A minibinder against the Bipolaricaulota endonuclease RuvC

The target is crossover junction endodeoxyribonuclease RuvC from Candidatus Bipolaricaulota: MSPLRREPERRRTQTGLSGLGEGGGPPLGEAKGAAHVPVKALGVDPGLSATGYGVVEGKGVEFRLLARGTIRTSSREPLPARLRHIFAVLERIVREHEPQVVAVEEVFLAKNVSAGMLTAQVAGIVALLADGREFYSFSPRQVKKFICGYGDAPKAQVLGMVEHLLGIDGLGSDHAADALALAVCALLSRR

The starting binder has 64 residues: QEEDDEFDEEDIEIMIKIVLYLIARLKKLIENGSNPEKVEKIKKFIEKQIKPIVKQIKKSEKQQ

Backbone model:
């Protein structure tokens, strides 16, 4: 039985992680093995027509790309079939990589409410697959702010930074790249 | 410009972590003898990431 700690409030308010309430206090700066133990994060950029995913491993002060891709479905297919396909692919990725952390982009009801509602259904699939794992949700502005230092950063600048953090080239401006940014943010947001 | 962005202490901590990761990446590129163009690119990204951190620190000093 794994604990379900997937609410947004958990991202910054999880202060029950020992250390400060004890008498003498733990040594400062000693992570509970996090720096030496690899941690895998799955990031998902949800979208009914195109869902980006990325799996990143964090170890020490380094990130490593493990997997990435874009799941595409056709608007000519019925919604249940499209959602089933997205679920099947993401479930396979989770089973193959066994990430400890899952991150998804927050869904906003922007100018296109109908599209936002469909995107939220994909985000729901991600939350379901994150059961028993750490779960983070980031707004696009938060990702830009963390990765580039300001919330209105151009997407190209975000992607360039992700390339350097992962030590890769040619990431491109696509959904998989956006998903990798989410995975990196999740790894950075862990204590 | 991004003068309206607010950064709490947790945001600054995350931004600092990114700088540390980029520095580690830079060290590896130099040790591996990577071409100077790649080294210069990551150096510029480090500078860009440090700039908002320094701005926030300076704002805090003025508010005292």
């Amino acid at each position: 039985m794994s604990p379900l700690r997937r609410e947004p409030e958990r991202r910054r308010t999880q202060t029950g992680l020992s250390g400060l309430g004890e008498g003498g206090g733990p040594p400062l700066g000693e992570a509970k093995g996090a720096a030496h133990v690899p941690v895998k994060a799955l990031g998902v950029d949800p979208g009914l027509s195109a869902t980006g995913y990325g799996v990143v491993e964090g170890k020490g002060v380094e990130f490593r790309l493990l997997a990435r891709g874009t799941i595409r479905t056709s608007s000519r297919e019925p919604l249940p079939a499209r959602l089933r396909h997205i679920f099947a692919v993401l479930e396979r990725i989770v089973r193959e990589h066994e990430p400890q952390v899952v991150a998804v982009e927050e869904v906003f009801l922007a100018k296109n409410v109908s599209a936002g509602m469909l995107t939220a259904q994909v985000a729901g699939i991600v939350a379901l697959l994150a059961d028993g794992r750490e779960f983070y949700s980031f707004s696009p502005r938060q990702v830009k702010k963390f990765i580039c230092g300001y919330g209105d950063a151009p997407k190209a600048q975000v992607l360039g930074m992700v390339e350097h953090l992962l030590g890769i080239d040619g990431l491109g401006s696509d959904h998989a790249a956006d998903a990798l940014a989410l995975a990196v943010c999740a790894l950075l947001s862990r204590r | 410009q991004e003068e309206d962005d607010e950064f709490d202490e947790e945001d600054i901590e995350i931004m600092i972590k990114i700088v540390l990761y980029l520095i580690a990446r830079l060290k590896k590129l130099i040790e591996n003898g990577s071409n100077p163009e790649k080294v210069e690119k990551i150096k510029k990204f480090i500078e860009k990431q440090i700039k908002p951190i320094v701005k926030q620190i300076k704002k805090s000093e003025k508010q005292q």

The target site combines helical residues (K145 to C148, Q157, G160, M161, E163 to L166, L188), a stretch of strand (E62, F63) and loop residues such as V61, G149, Y150, G167, D169 and R191. The binder meets it with an N-terminal loop and two helices. All structures and effects of sequence changes described here are computed, and none is measured.

In step 1, following A to G at position 24 and R to M at position 25, predicted binding is reduced. In the binder's first helix, A24 rests on target V61 and R25 hydrogen-bonds to the backbone of target G167. The variant has no reliable pose. Glycine weakens helices and methionine cannot donate that bond, so either change could be responsible.

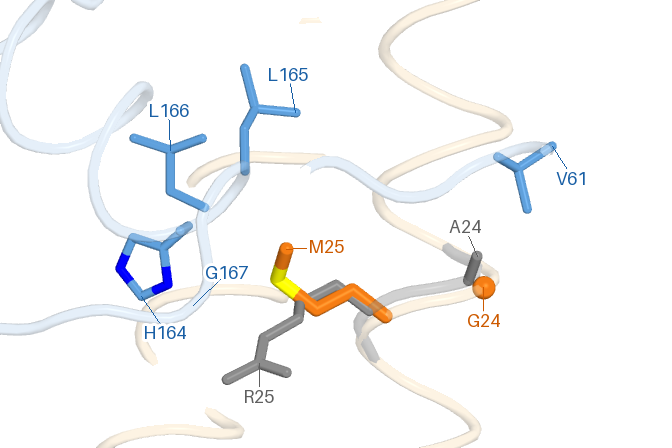
A to G at 24 and R to M at 25 on the earlier pose, near target V61 and G167, with old side chains gray, new ones orange and target residues blue. Throughout, dashed lines are the polar contacts of just the one model drawn; the text counts only contacts that most of the models share.

In step 2, carrying Y to D at position 21, the modelled complex appears less stable than the best design so far. Binder Y21 lies against target V61, E62, F63, L165 and L188 and hydrogen-bonds to the G60 backbone. The new pose is uncertain, but a short, charged aspartate probably suits this largely nonpolar patch poorly.

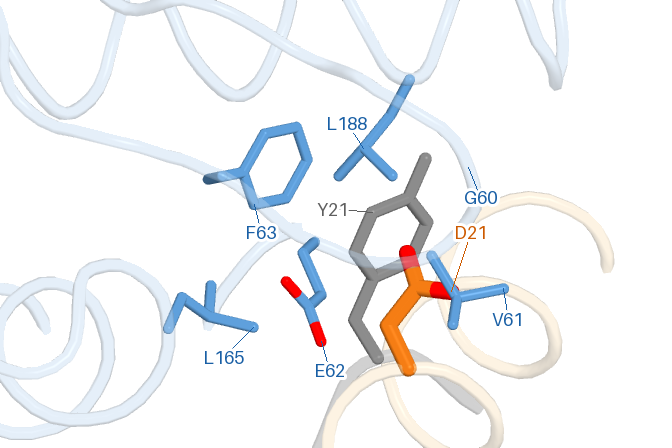
Y to D at 21 on the earlier pose, near target V61, F63, L165 and L188.

In step 3, the binder bearing K to E at position 28 and F to M at position 45 is predicted to engage the target about as tightly as the starting design. Binder K28's salt bridge with target E62 gives way to neighboring like charges. In the second helix, M45 covers target G160, M161 and H164 as F45 does, and binder K41 gains contact with H164. The salt bridge may matter little, or its loss may be offset. Neither change is kept.

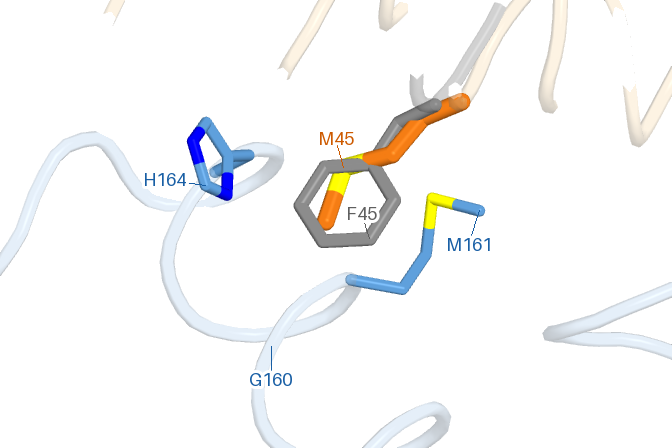
F to M at 45, beside target G160, M161 and H164.

In step 4, following A to W at position 24 and K to H at position 28, predicted binding is weakened. The placement is too uncertain to show what replaces the contacts with target V61 and E62. Tryptophan may be too bulky for the space that alanine occupies.

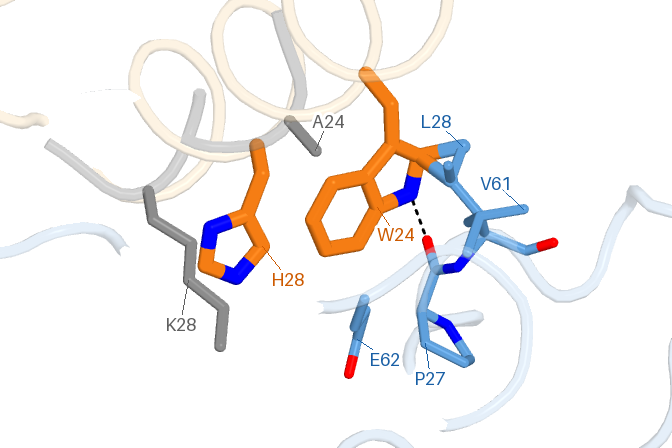
A to W at 24 and K to H at 28, near target V61 and E62.

In step 5, carrying E to D at position 10 and F to Y at position 45, the modelled complex appears about as stable as before. Neither acid at position 10 contacts the target consistently, and Y45 keeps phenylalanine's partners, although binder R25 stops resting against target G167. The pair is set aside.

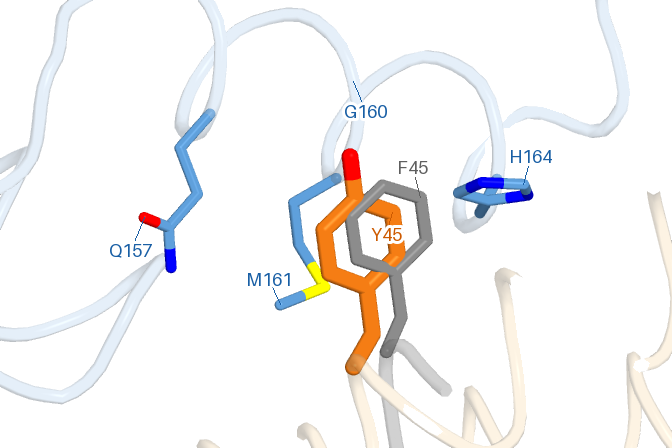
F to Y at 45, beside target Q157, G160, M161 and H164.

In step 6, the binder bearing only F to Y at position 45 is expected to bind about as tightly as the best design so far. The ring still covers target G160, M161 and H164, and the added hydroxyl finds no hydrogen-bond partner on the target. F45 stays.

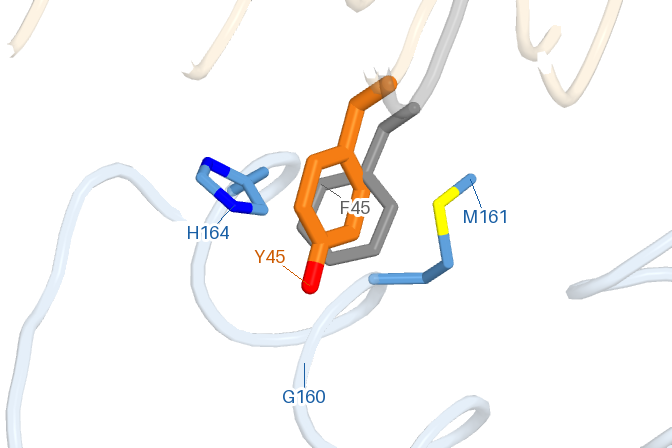
F to Y at 45, against target G160, M161 and H164.

In step 7, following E to V at position 2 and A to I at position 24, predicted binding is essentially unaltered. Binder E2 has no lasting target contact to lose. Position 24 may accept a somewhat larger nonpolar group beside target V61, but the pose is unreliable, and neither change is adopted.

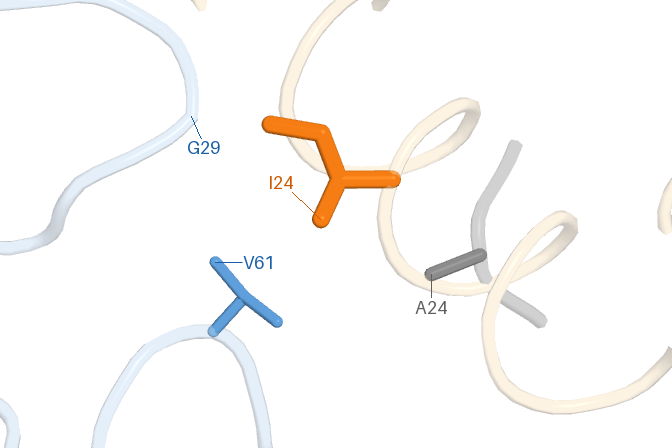
A to I at 24, near target G29 and V61.

In step 8, carrying K to L at position 17, the modelled complex appears less stable. Binder K17, in the first helix, lies along target L188 and hydrogen-bonds to the backbones of L188 and R191. Leucine cannot form those bonds, which may explain the drop, though its own placement is unresolved.

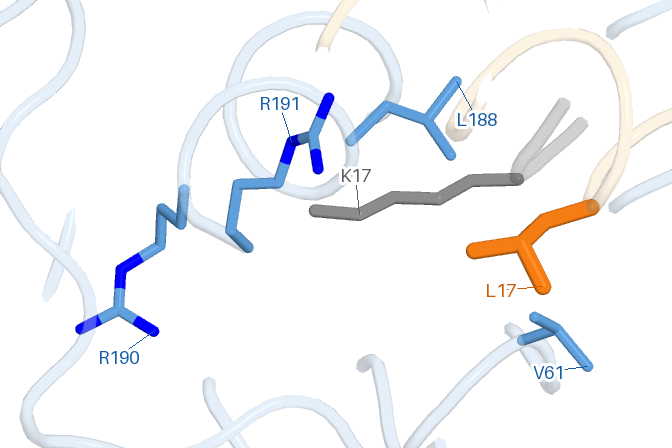
K to L at 17, near target L188, R190 and R191.

In step 9, the binder bearing E to R at position 10 and F to W at position 45 is predicted to hold the target about as tightly as before. The pose shifts. Binder R10 reaches the backbone of target S189 but sits against the like-charged R191. W45 keeps the old contacts, adds target Q157 and hydrogen-bonds to H164. The extra contacts bring no net gain, and the pair is dropped.

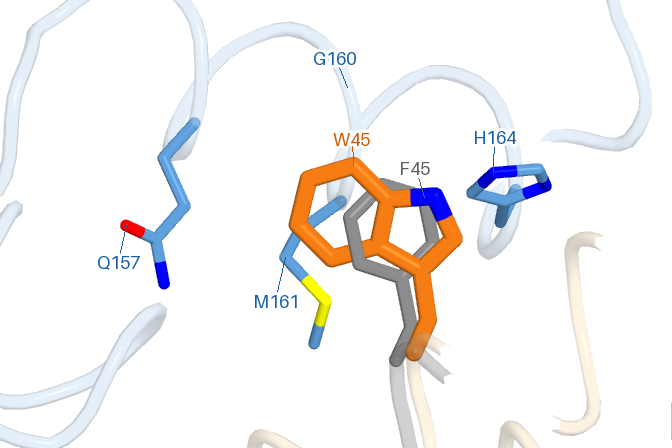
F to W at 45, beside target Q157, G160, M161 and H164.

In step 10, following K to H at position 28 and Q to L at position 49, predicted binding is little changed. Binder Q49, in the second helix, touches target M161 and hydrogen-bonds to the F146 backbone. Leucine cannot keep that bond, and the pose is too doubtful to reveal any compensation. Histidine's apparent tolerance here points tentatively to W24 as the problem in step 4. The starting design remains the best so far.

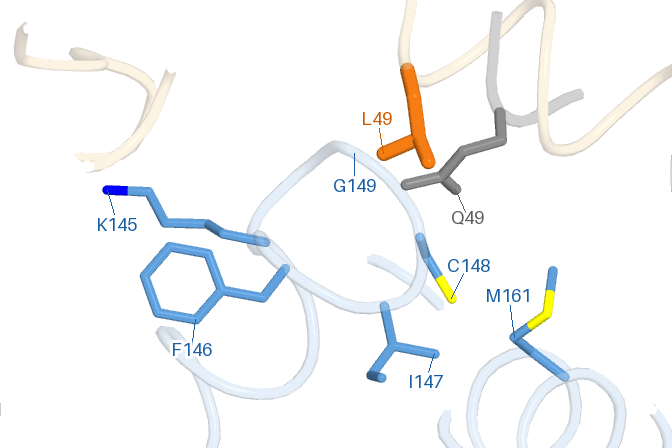
Q to L at 49, near target F146, C148 and M161.

In step 11, carrying I to L at position 18, the modelled complex appears more stable than the best design so far. This first-helix residue keeps target I147 and L188 and now also reaches L165. Leucine branches farther from the backbone than isoleucine, which may fit this hydrophobic patch better. Binder I14 gains target S189, and binder R25 and K41 gain H164, while binder Q49 leaves M161. L18 is carried forward.

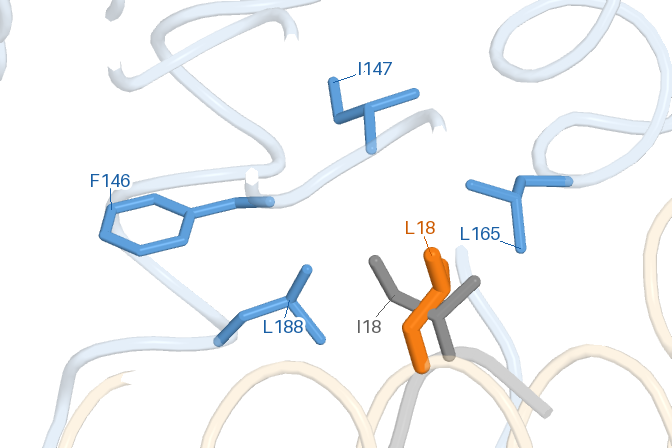
I to L at 18, among target F146, I147, L165 and L188.

In step 12, the binder bearing K to R at position 28 is expected to bind about as tightly as the L18 design. Arginine preserves the salt bridge with target E62 and adds some packing there, while binder Q49 loses a hydrogen bond to the target I147 backbone. K28 stays.

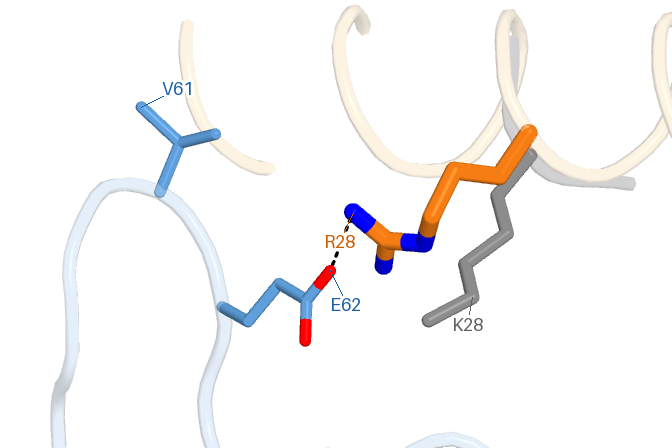
K to R at 28, beside target V61 and E62.

In step 13, following D to R at position 5 and L to V at position 22, predicted binding is reduced. In the best design so far, binder loop residue D5 pairs with target R141, touches Y150 and hydrogen-bonds to the G151 backbone, while first-helix L22 sits on target M161 and L165. No dependable pose emerges. Repulsion from R141 and the shorter reach of valine are both plausible causes.

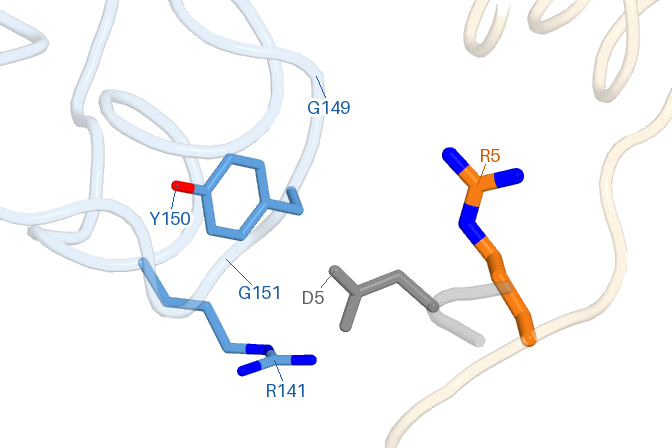
D to R at 5 on the earlier pose, near target R141, Y150 and G151.

In step 14, carrying F to A at position 7 and L to F at position 22, the modelled complex appears less stable. Alanine removes the loop's ring from target K145 and G149, and phenylalanine may crowd target M161 and L165. With an uncertain pose, the two effects cannot be separated.

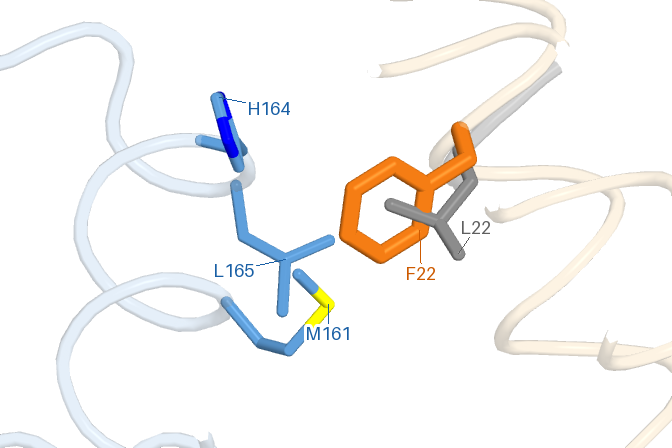
L to F at 22, near target M161, H164 and L165.

In step 15, the binder bearing D to F at position 5 and L to V at position 22 is predicted to engage the target far less tightly than the best design so far. Its placement is again unclear. Since step 13 shares V22, phenylalanine seems to suit position 5 even less than arginine does, perhaps because it loses the polar side chain as well as the pairing with target R141.

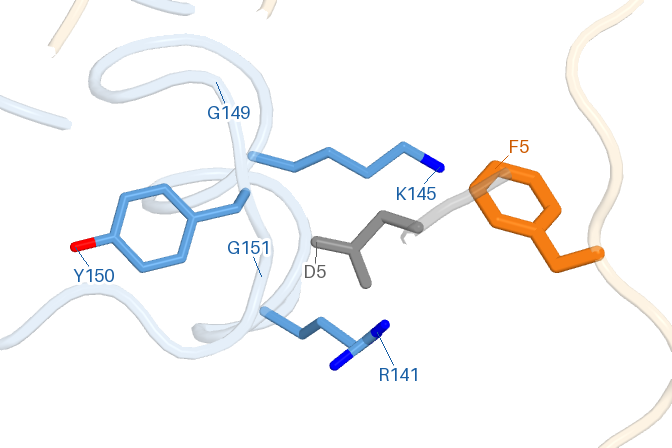
D to F at 5 on the earlier pose, near target R141, K145 and Y150.

In step 16, following I to L at position 42 and Q to F at position 49, predicted binding is greatly enhanced. In the second helix, L42 touches target H164 as isoleucine does. Binder Q49, by now touching target C148 and bonded to the I147 and G149 backbones, gives way to a ring that lies against C148, Q157 and M161. The pose shifts: binder F7 moves from target K145 to Y150, binder D11 gains Y150, and binder I14 trades F146 and L188 for K145. Broader nonpolar packing at 49 is a plausible cause, but neither change is tested alone. Both are carried forward.

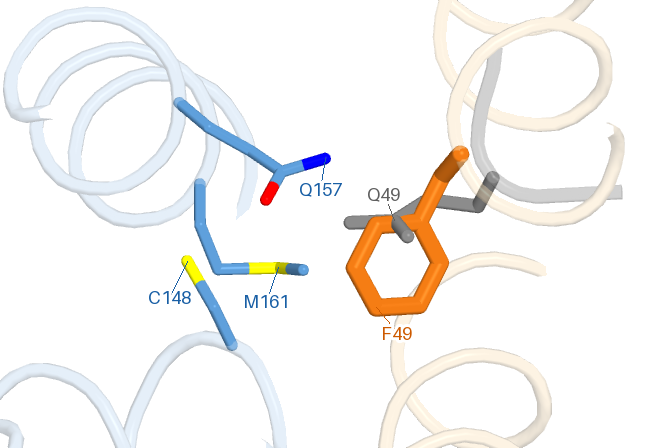
Q to F at 49, with the old binder laid onto the new pose, beside target C148, Q157 and M161.

In step 17, carrying K to R at position 38 and K to D at position 48, the modelled complex appears more stable still. Binder K38 pairs with target D169 at the start but has no stable contact by this stage. R38 restores the salt bridge and hydrogen-bonds to the target G167 backbone, a double role suited to its guanidinium group. Position 48, also in the second helix, has no persistent contact either way, though an indirect contribution is possible. Both changes are kept.

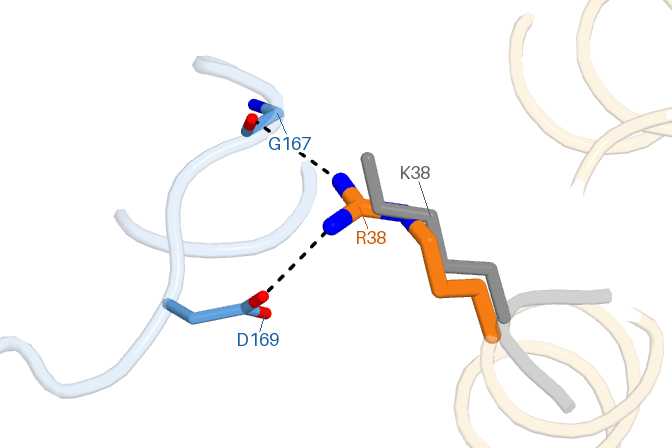
K to R at 38, beside target G167 and D169.

In step 18, the binder bearing F to E at position 7 and E to K at position 31 is predicted to engage the target far less tightly than the best design so far. Binder E7 forms a salt bridge with target K145, but the ring's packing on target Y150 is gone, and binder D11 loses Y150 too. Position 31, in the first helix, has no regular contact before or after. The new charge pair probably cannot replace the lost packing, though K31 may also contribute.

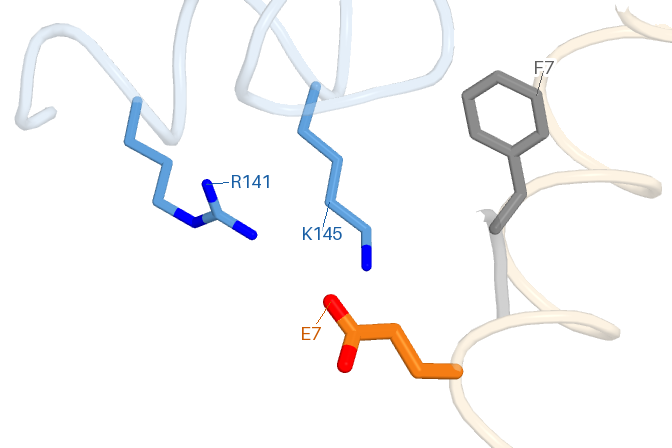
F to E at 7, with the old binder laid onto the new pose, near target R141 and K145.

The best design overall comes from step 17 and carries L18, R38, L42, D48 and F49. Its interface is confidently modelled, and it is predicted to bind far better than the start.

Its sequence is: QEEDDEFDEEDIEIMIKLVLYLIARLKKLIENGSNPERVEKLKKFIEDFIKPIVKQIKKSEKQQ

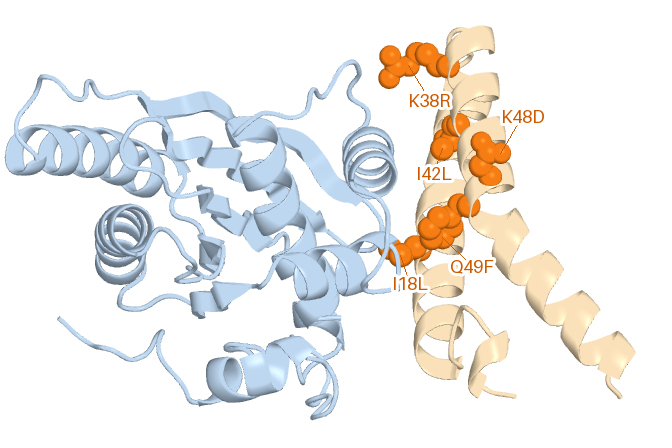
The final complex, with the target pale blue, the binder pale orange and side chains that differ from the start as orange spheres.

For this target, the predictions favor a nonpolar center built from both binder helices. Y21 covers target V61, F63, L165 and L188, leucine at 18 fits against I147 and L188, and L22 rests on M161. F49 spans target C148, Q157 and M161, paired with L42 on H164. Position 45 accepts a range of large side chains (F, Y, W or M) over target G160, M161 and H164. In the binder's loop, an aromatic residue at 7 appears to suit target Y150.

Around that center, the predictions favor long, basic side chains that can reach the target backbone: R25 near H164 and L165, and R38 at G167 and D169. Binder D11 pairs with target K145, while the charge at binder position 28 seems to matter little. Aspartate at 21 and leucine at 17 are each disfavored on their own. On weaker evidence from paired changes, it is best to avoid G or W at 24, M at 25, V or F at 22, R or F at 5, and losing the ring at 7.